# Side-chain swaps in a minibinder for a Rhodovulum DUF3168 protein

The target is a DUF3168 domain-containing protein from Rhodovulum, possibly a single domain of it: MFASKAIRHAIADLLEAAEISVDTPAGRLPVTILRSPPSGGWVKDDALPGIYMYLRREEIRPASMTRSARTITMDLILEARGADAEDQLDDMQRAVERSIAASANLGGLVMEIRPVDAEIHLERGSVIFGARRLSWSVRVEVPRADPSL

The starting design is a 92-residue minibinder: SDPNDRIVQSEKRGRLISIVIEPDRITAYLTDDPAAIAAMRAAETVDEVLEAARRHGVDPFASGPISLEEVIARLPPDRPTFADFLRRRFLR

A model of the two together, with the target as the first chain:
């Protein structure tokens, strides 16, 4: 499987297996995991709270005559709405970071996966909606002739 | 007070962008002053955000009867997803 595809699938499988949920005043809500960016650019209301992911950047460097080193930036976008959206997003972020940290480099699929950045956005007014971009640096080494994991 | 007013905020690495959207104007702030950040985040209304910025000496980087696209063009380059967030939430 192409390296970036394998990494996206591994993260999605990990987060789905974690069965992430958040506590709200109205009860516990499951967090939807979307394997692709949502149509229209945001998670639909009936799928909130939700998480989706995409590859933002791939940096390719030689590691040897026959292998390349790839540093991949994966973005996880967390979205939630409601009066407690900040608490939902905090709980989602903690669950995501804990799940990835416990995965032991995605079960050894990658040489390293670590958090590198967070952007936190919030809309307030008659509507409360929040989003966070969590950025992860993923390092792998693959054959130049077949960049597969 | 106006039901169409919006306060939209983005925080990254101890720097707050705060955008106040009113029917006839937009005002956008950038600050790394922790006291200003705390006050502007605690504000519940547009007037309270504007007053918190004034009290803490935070000058807007964009202000007036301007479009959201004009504010997006002036955003710091260090948080590109905030521009996407603004477009997604306020595209008409």
């Amino acid at each position: 499987m192409f390296a970036s595809k394998a990494i996206r699938h591994a993260i999605a499988d990990l987060l789905e297996a974690a069965e992430i949920s958040v506590d709200t005043p109205a009860g516990r809500l499951p967090v939807t995991i979307l394997r692709s960016p949502p149509s229209g650019g945001w998670v639909k209301d009936d799928a909130l709270p939700g998480i989706y992911m995409y590859l933002r950047r791939e940096e390719i460097r030689p590691a040897s005559m026959t292998r390349s080193a790839r540093t991949i930036t994966m973005d996880l976008i967390l979205e939630a709405r409601g009066a407690d959206a900040e608490d939902q997003l905090d709980d989602m972020q903690r669950a995501v970071e804990r799940s990835i940290a416990a995965s032991a480099n995605l079960g050894g699929l990658v040489m390293e996966i670590r958090p590198v950045d967070a952007e936190i956005h919030l809309e307030r007014g008659s509507v409360i909606f929040g989003a966070r971009r969590l950025s992860w640096s993923v390092r792998v080494e693959v054959p130049r002739a077949d960049p597969s994991l | 007070s106006d039901p169409n007013d919006r306060i939209v905020q983005s925080e990254k690495r101890g720097r707050l962008i705060s955008i106040v959207i009113e029917p006839d104007r937009i005002t956008a702030y950038l600050t790394d002053d922790p006291a200003a950040i705390a006050a502007m985040r605690a504000a519940e209304t547009v007037d309270e955000v504007l007053e918190a910025a004034r009290r803490h000496g935070v000058d807007p980087f964009a202000s007036g009867p301007i479009s959201l696209e004009e504010v997006i063009a002036r955003l710091p380059p260090d948080r590109p997803t905030f521009a996407d967030f603004l477009r997604r939430r306020f595209l008409r």

The site centers on the target's strand from Asp117 to Arg124. The binder's first strand pairs with it through backbone hydrogen bonds, while the binder's fourth helix lies across its side chains and reaches toward the target's Trp42 and Phe129. All structures and binding effects here are computed, not measured.

Each candidate is made from the best design so far and compared with it. Swaps always refer to binder residues.

## K12H and A43G

Problem: What happens with K12H in the first strand and A43G in a loop?

Solution: Predicted affinity rises, and both swaps are carried forward. Lys12 forms salt bridges with the target's Asp117 and Glu119 but lies near its positive Arg133. His12 instead hydrogen-bonds to Asp117 and rests against both acids, possibly a better fit. Gly43 keeps alanine's backbone hydrogen bond to target Arg124. Neither swap can be credited alone.

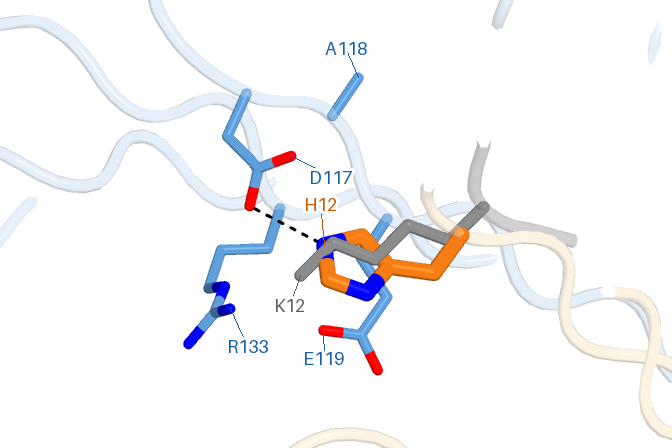
K12H beside target Asp117, Glu119 and Arg133, with the old side chain gray, the new one orange and target residues blue. The close-ups each come from a single predicted structure, whose polar contacts are dashed; a bond that most other predictions lack is treated as absent in the text.

## Q9I and R41A

Problem: Can Q9I in the first strand and R41A in the first helix improve the fit?

Solution: The pair is computed to be highly unfavorable, leaving no reliable binding arrangement. Isoleucine cannot make Gln9's side-chain hydrogen bond to target Arg124, nor alanine Arg41's salt bridge to target Glu86. Either loss could matter.

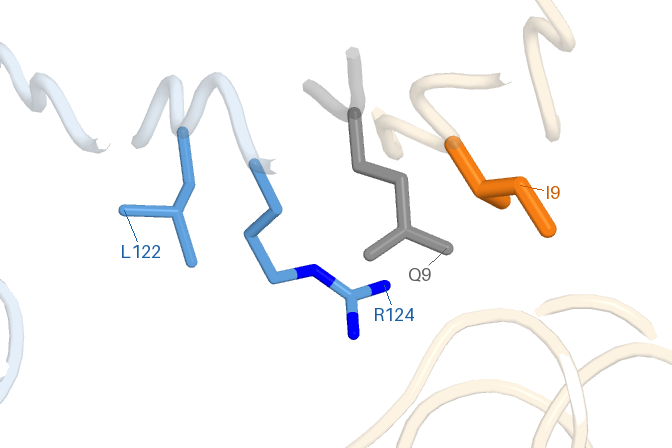
Q9I overlaid on the earlier design's pose, near target Leu122 and Arg124.

## F82Y

Problem: What does adding a hydroxyl through F82Y do in the fourth helix?

Solution: Predicted affinity falls. Tyr82 lies against target His121 as phenylalanine does, but the binder's Pro3 and Arg6 lose hydrogen bonds to target Ser126, and its Gln9 loses one to target Arg124. The hydroxyl may shift how the binder sits.

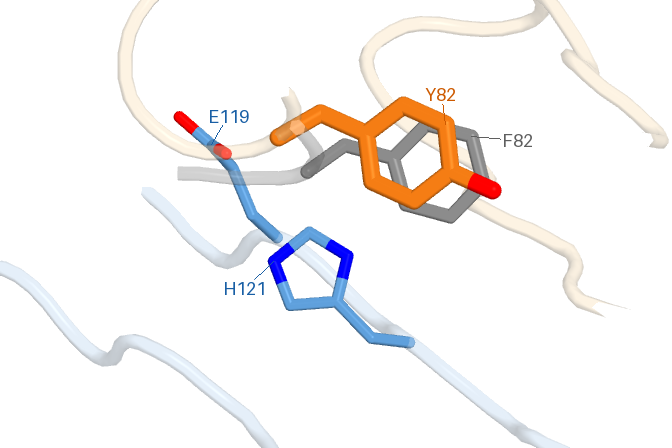
F82Y with target Glu119 and His121.

## V8L

Problem: Is there room for V8L in the first strand?

Solution: The swap is predicted to destabilize the complex greatly. Leu8 still touches target Glu123, but the binder's Phe90 no longer does, and its Arg6 lets go of target Ser126. Valine's compact, strand-favoring shape may suit this position better.

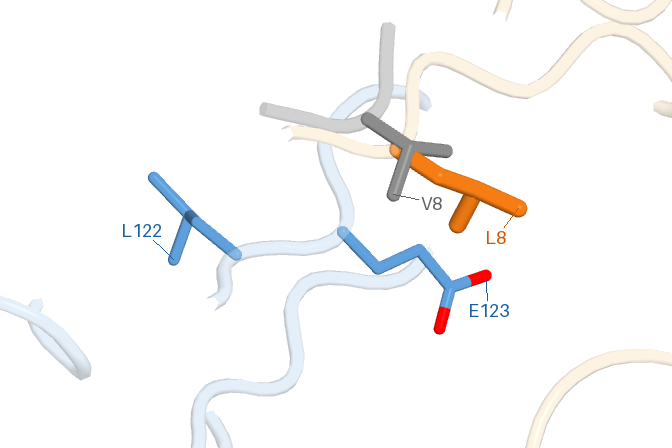
V8L beside target Leu122 and Glu123.

## H12R

Problem: How does H12R, which returns a positive charge to the first strand, fare?

Solution: Predicted affinity is about unchanged, so His12 stays. Arginine trades the hydrogen bond to target Asp117 for a salt bridge and still lies against Asp117 and Glu119. Positive charge itself therefore seems acceptable here.

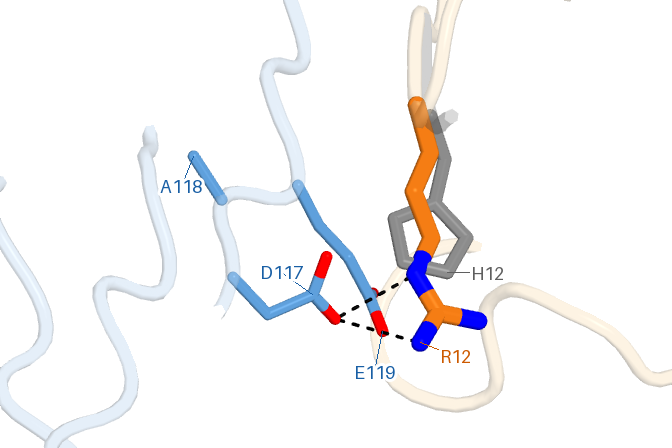
H12R next to target Asp117 and Glu119.

## I7L

Problem: Does moving a side-chain branch with I7L matter in the first strand?

Solution: The swap is computed to be neutral and is not kept. Like isoleucine, Leu7 touches target Arg124 and pairs with its backbone. The binder's Arg6 loses its hydrogen bond to target Ser126, while its Arg41 gains a backbone hydrogen bond to Arg124.

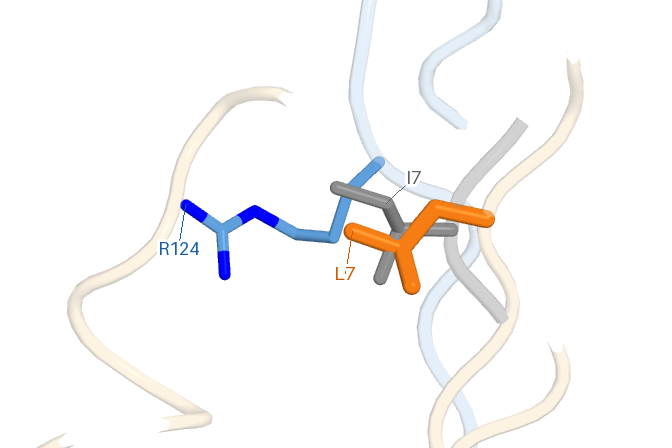
I7L against target Arg124.

## I7V

Problem: What about shortening the same side chain with I7V?

Solution: Predicted affinity holds level, and Ile7 remains. Valine gives up the side-chain contact with target Arg124 but preserves the backbone pairing, which appears to be this position's main contribution.

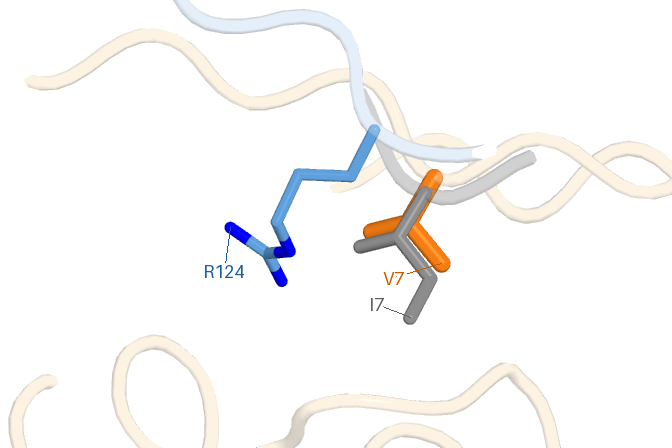
I7V near target Arg124.

## T81F

Problem: What follows when T81F puts an aromatic ring in the fourth helix?

Solution: The swap is predicted to stabilize the complex and is carried forward. Thr81 touches and hydrogen-bonds to target Arg133. Phe81 gives up that bond but spreads across the target's Ile77, Glu119, His121, Arg132 and Arg133. Charged side chains have nonpolar stems, and covering these along with Ile77 probably explains the gain. The binder's Arg79 also forms a salt bridge to target Glu119.

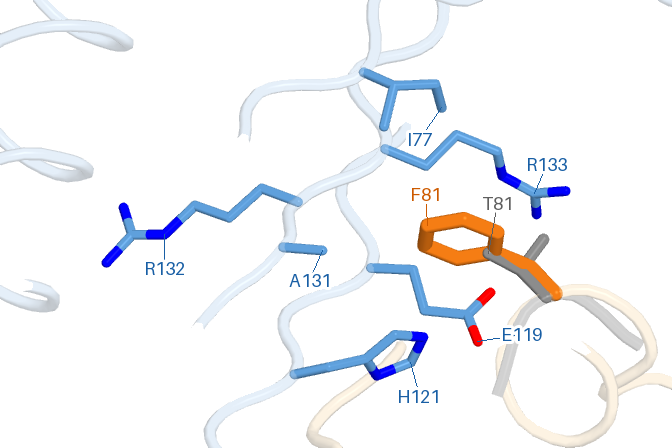
T81F among target Ile77, Glu119, His121, Arg132 and Arg133.

## Q9W and S10L

Problem: Can the first strand take the bulkier Q9W and S10L together?

Solution: Predicted affinity falls steeply, and the binder has no dependable placement. Gln9 and Ser10 hydrogen-bond to the target's Arg124 and His121, respectively. Larger, hydrophobic replacements may forfeit those bonds or crowd the paired strands.

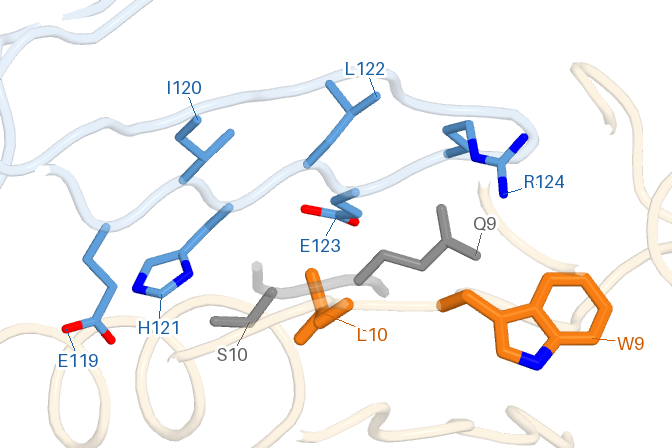
Q9W and S10L overlaid on the earlier design's pose, along target Glu119 to Arg124.

## F81M and R89E

Problem: What do F81M and R89E do to the fourth helix?

Solution: Together they are computed to be very unfavorable. Met81 touches the target's Trp42, Ile77 and His121 but leaves Glu119, Arg132 and Arg133. Glu89 replaces arginine's salt bridge to target Glu123 with a like charge nearby. Repulsion and reduced coverage are both plausible causes.

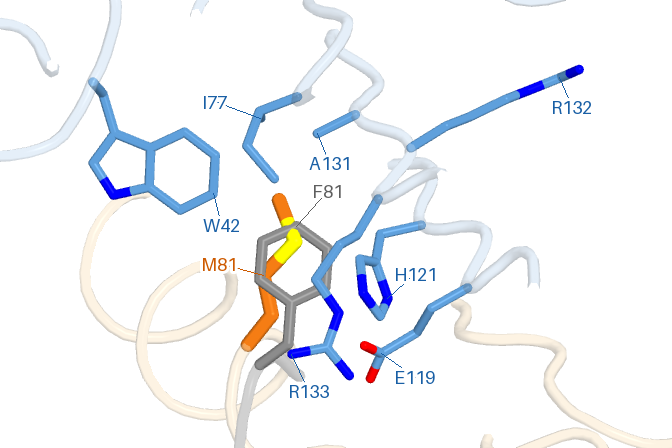
F81M with target Trp42, Ile77, Glu119, His121 and Arg133.

## E11D and F81P

Problem: How does E11D in the first strand combine with F81P in the fourth helix?

Solution: The combination is predicted to destabilize the complex severely. Asp11 keeps the backbone pairing with target Ile120. Pro81 retains the target's Glu119 and Arg133 but loses Ile77, His121 and Arg132. That smaller footprint is a likely cause, though the shorter Asp11 may contribute.

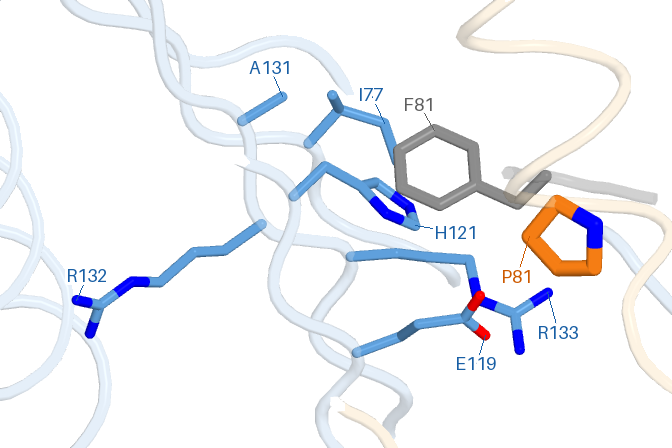
F81P facing target Ile77, Glu119, His121 and Arg133.

## E44K and R88G

Problem: What results from E44K in a loop and R88G in the fourth helix?

Solution: Predicted affinity drops. Glu44 only grazes target Arg124, and Lys44 finds no lasting partner. Arg88 leans on target Trp42 and hydrogen-bonds to the backbone of target Gly40, whereas glycine merely brushes Trp42. Losing that side chain seems the likelier cause.

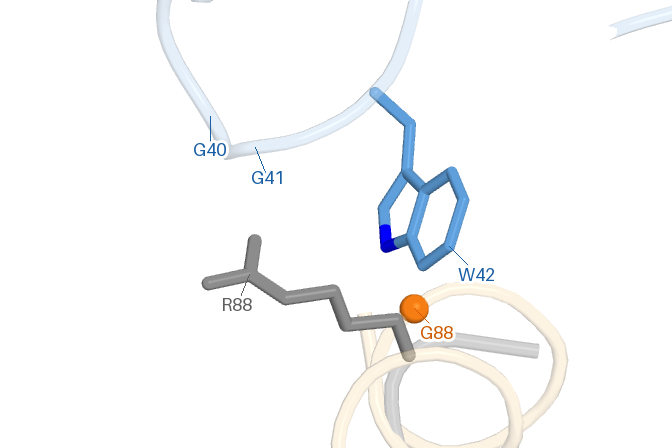
R88G beside target Gly40, Gly41 and Trp42.

## E44Q and F82Y

Problem: Does F82Y behave differently alongside the loop swap E44Q?

Solution: This candidate is computed to be strongly unfavorable, and its position on the target is uncertain. Tyr82 lowers predicted affinity by itself in an earlier design, but Glu44's faint contact with target Arg124 does not explain the larger drop here.

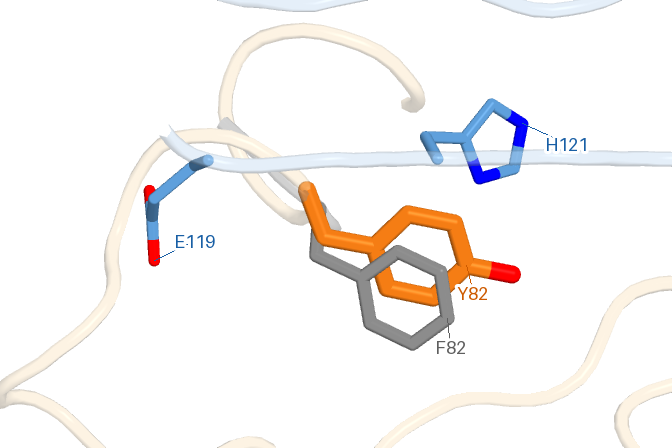
F82Y near target Glu119 and His121.

## R15E and R88Y

Problem: What comes of R15E in the second strand with R88Y in the fourth helix?

Solution: The pair is computed to be favorable, and both swaps are carried forward. Position 15 has no persistent target contact before or after. Tyr88 gives up arginine's hydrogen bond to target Gly40 but rests on the target's Trp42 and Phe129, and the binder's Phe81 now reaches Trp42 too. This aromatic cluster may drive the gain, although an effect of Glu15 cannot be excluded.

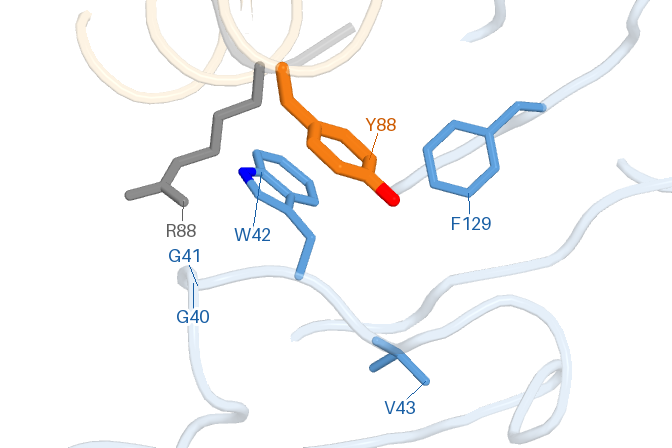
R88Y with target Gly40, Trp42 and Phe129.

## E11Q and Y88L

Problem: How do E11Q in the first strand and Y88L in the fourth helix compare?

Solution: Predicted affinity falls sharply. Gln11 preserves the backbone pairing with target Ile120. Leu88 touches the target's Gly41 and Trp42 but misses Phe129, and the binder's Phe81 and Phe85 both leave Trp42. The cluster appears to loosen, though the charge lost at position 11 may also count.

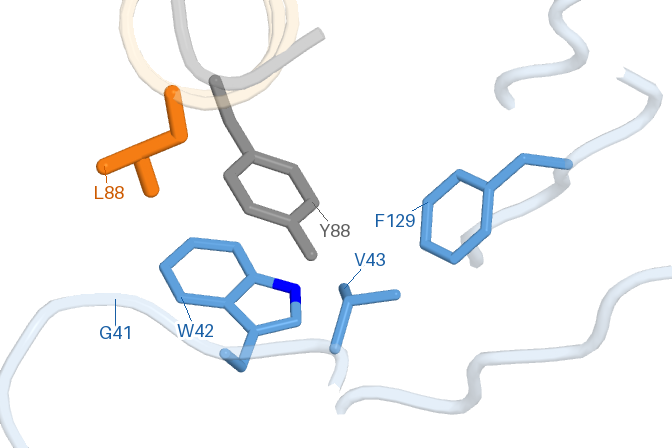
Y88L near target Gly41, Trp42 and Phe129.

## F82M

Problem: Can a flexible chain replace a ring in the fourth helix through F82M?

Solution: A large destabilization of the complex is predicted. Met82 still touches target His121 but lacks Phe82's backbone hydrogen bond to it, and the binder's Tyr88 separates from target Phe129. Considering the tyrosine result too, phenylalanine's rigid, nonpolar ring may be what seats this helix.

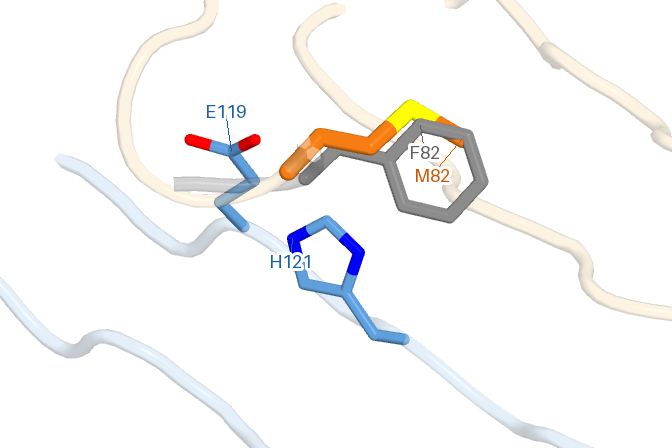
F82M beside target Glu119 and His121.

## M40L and F85L

Problem: What is the effect of M40L in the first helix and F85L in the fourth?

Solution: Predicted affinity is essentially the same, and neither swap is kept. Either residue at position 40 only skims target Arg124. Leu85 holds the target's Trp42, His121 and Phe129 while giving up Glu123, Gly130 and Ala131. The binder's Tyr88 also loses target Phe129, so that contact alone seems dispensable.

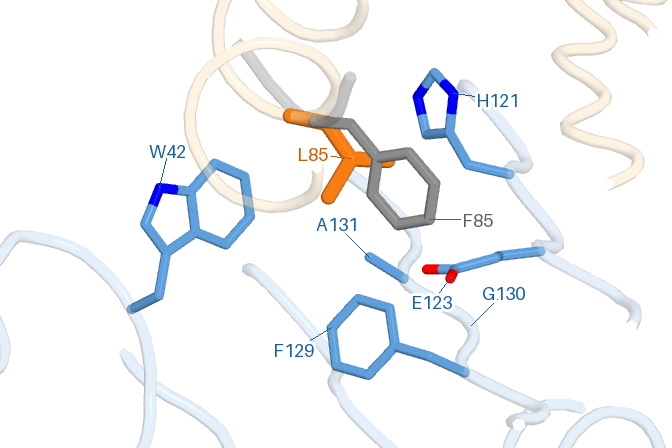
F85L among target Trp42, His121, Glu123 and Phe129.

## V46P and Y88R

Problem: What happens with V46P in the second helix and Y88R in the fourth?

Solution: The candidate is computed to be unfavorable. Neither valine nor proline at 46 engages the target consistently. Arg88 touches target Trp42 and hydrogen-bonds to the backbone of target Gly41, but misses Phe129, while the binder's Phe81 loses Trp42. This fits a preference for tyrosine, although proline could also disturb its own helix.

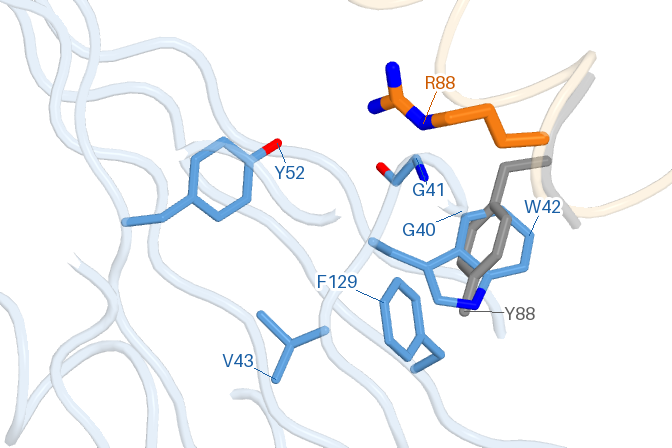
Y88R with target Gly41, Trp42 and Phe129.

## What this target wants

The best design overall carries K12H, R15E, A43G, T81F and R88Y, and its predicted binding is far better than the start's, with a confidently modelled interface: SDPNDRIVQSEHRGELISIVIEPDRITAYLTDDPAAIAAMRAGETVDEVLEAARRHGVDPFASGPISLEEVIARLPPDRPFFADFLRYRFLR

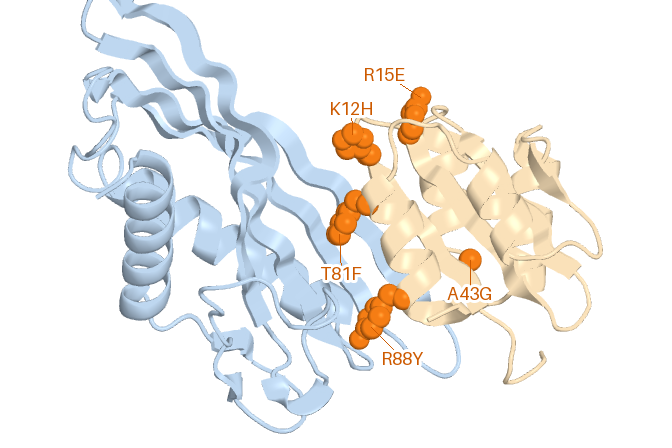
The final complex, with the target pale blue, the binder pale orange and side chains that differ from the start as orange spheres.

The predictions favor a binder strand whose positions 7, 9 and 11 pair with the backbone of the target's Arg124, Leu122 and Ile120. Along that binder strand, position 7 accepts isoleucine, leucine or valine, while position 8 prefers valine to leucine. Polar Gln9 and Ser10 appear worth keeping, and histidine or arginine at 12 suits the target's acidic Asp117 and Glu119.

On the fourth helix, the predictions favor broad aromatic contact: Phe81 over the target's Ile77 and Arg133, Phe82 against its His121, and probably Tyr88 beside its Trp42 and Phe129. Position 85 appears to accept leucine as well as phenylalanine. The best design also retains salt bridges from its Arg13, Arg41 and Arg89 to the target's Asp117, Glu86 and Glu123, respectively.

The clearest swaps to avoid, each tested alone, are leucine at 8 and tyrosine or methionine at 82. Paired swaps also suggest avoiding hydrophobic replacements at 9 and 10, methionine or proline at 81, nonaromatic residues at 88, and an acid at 89 facing the target's Glu123.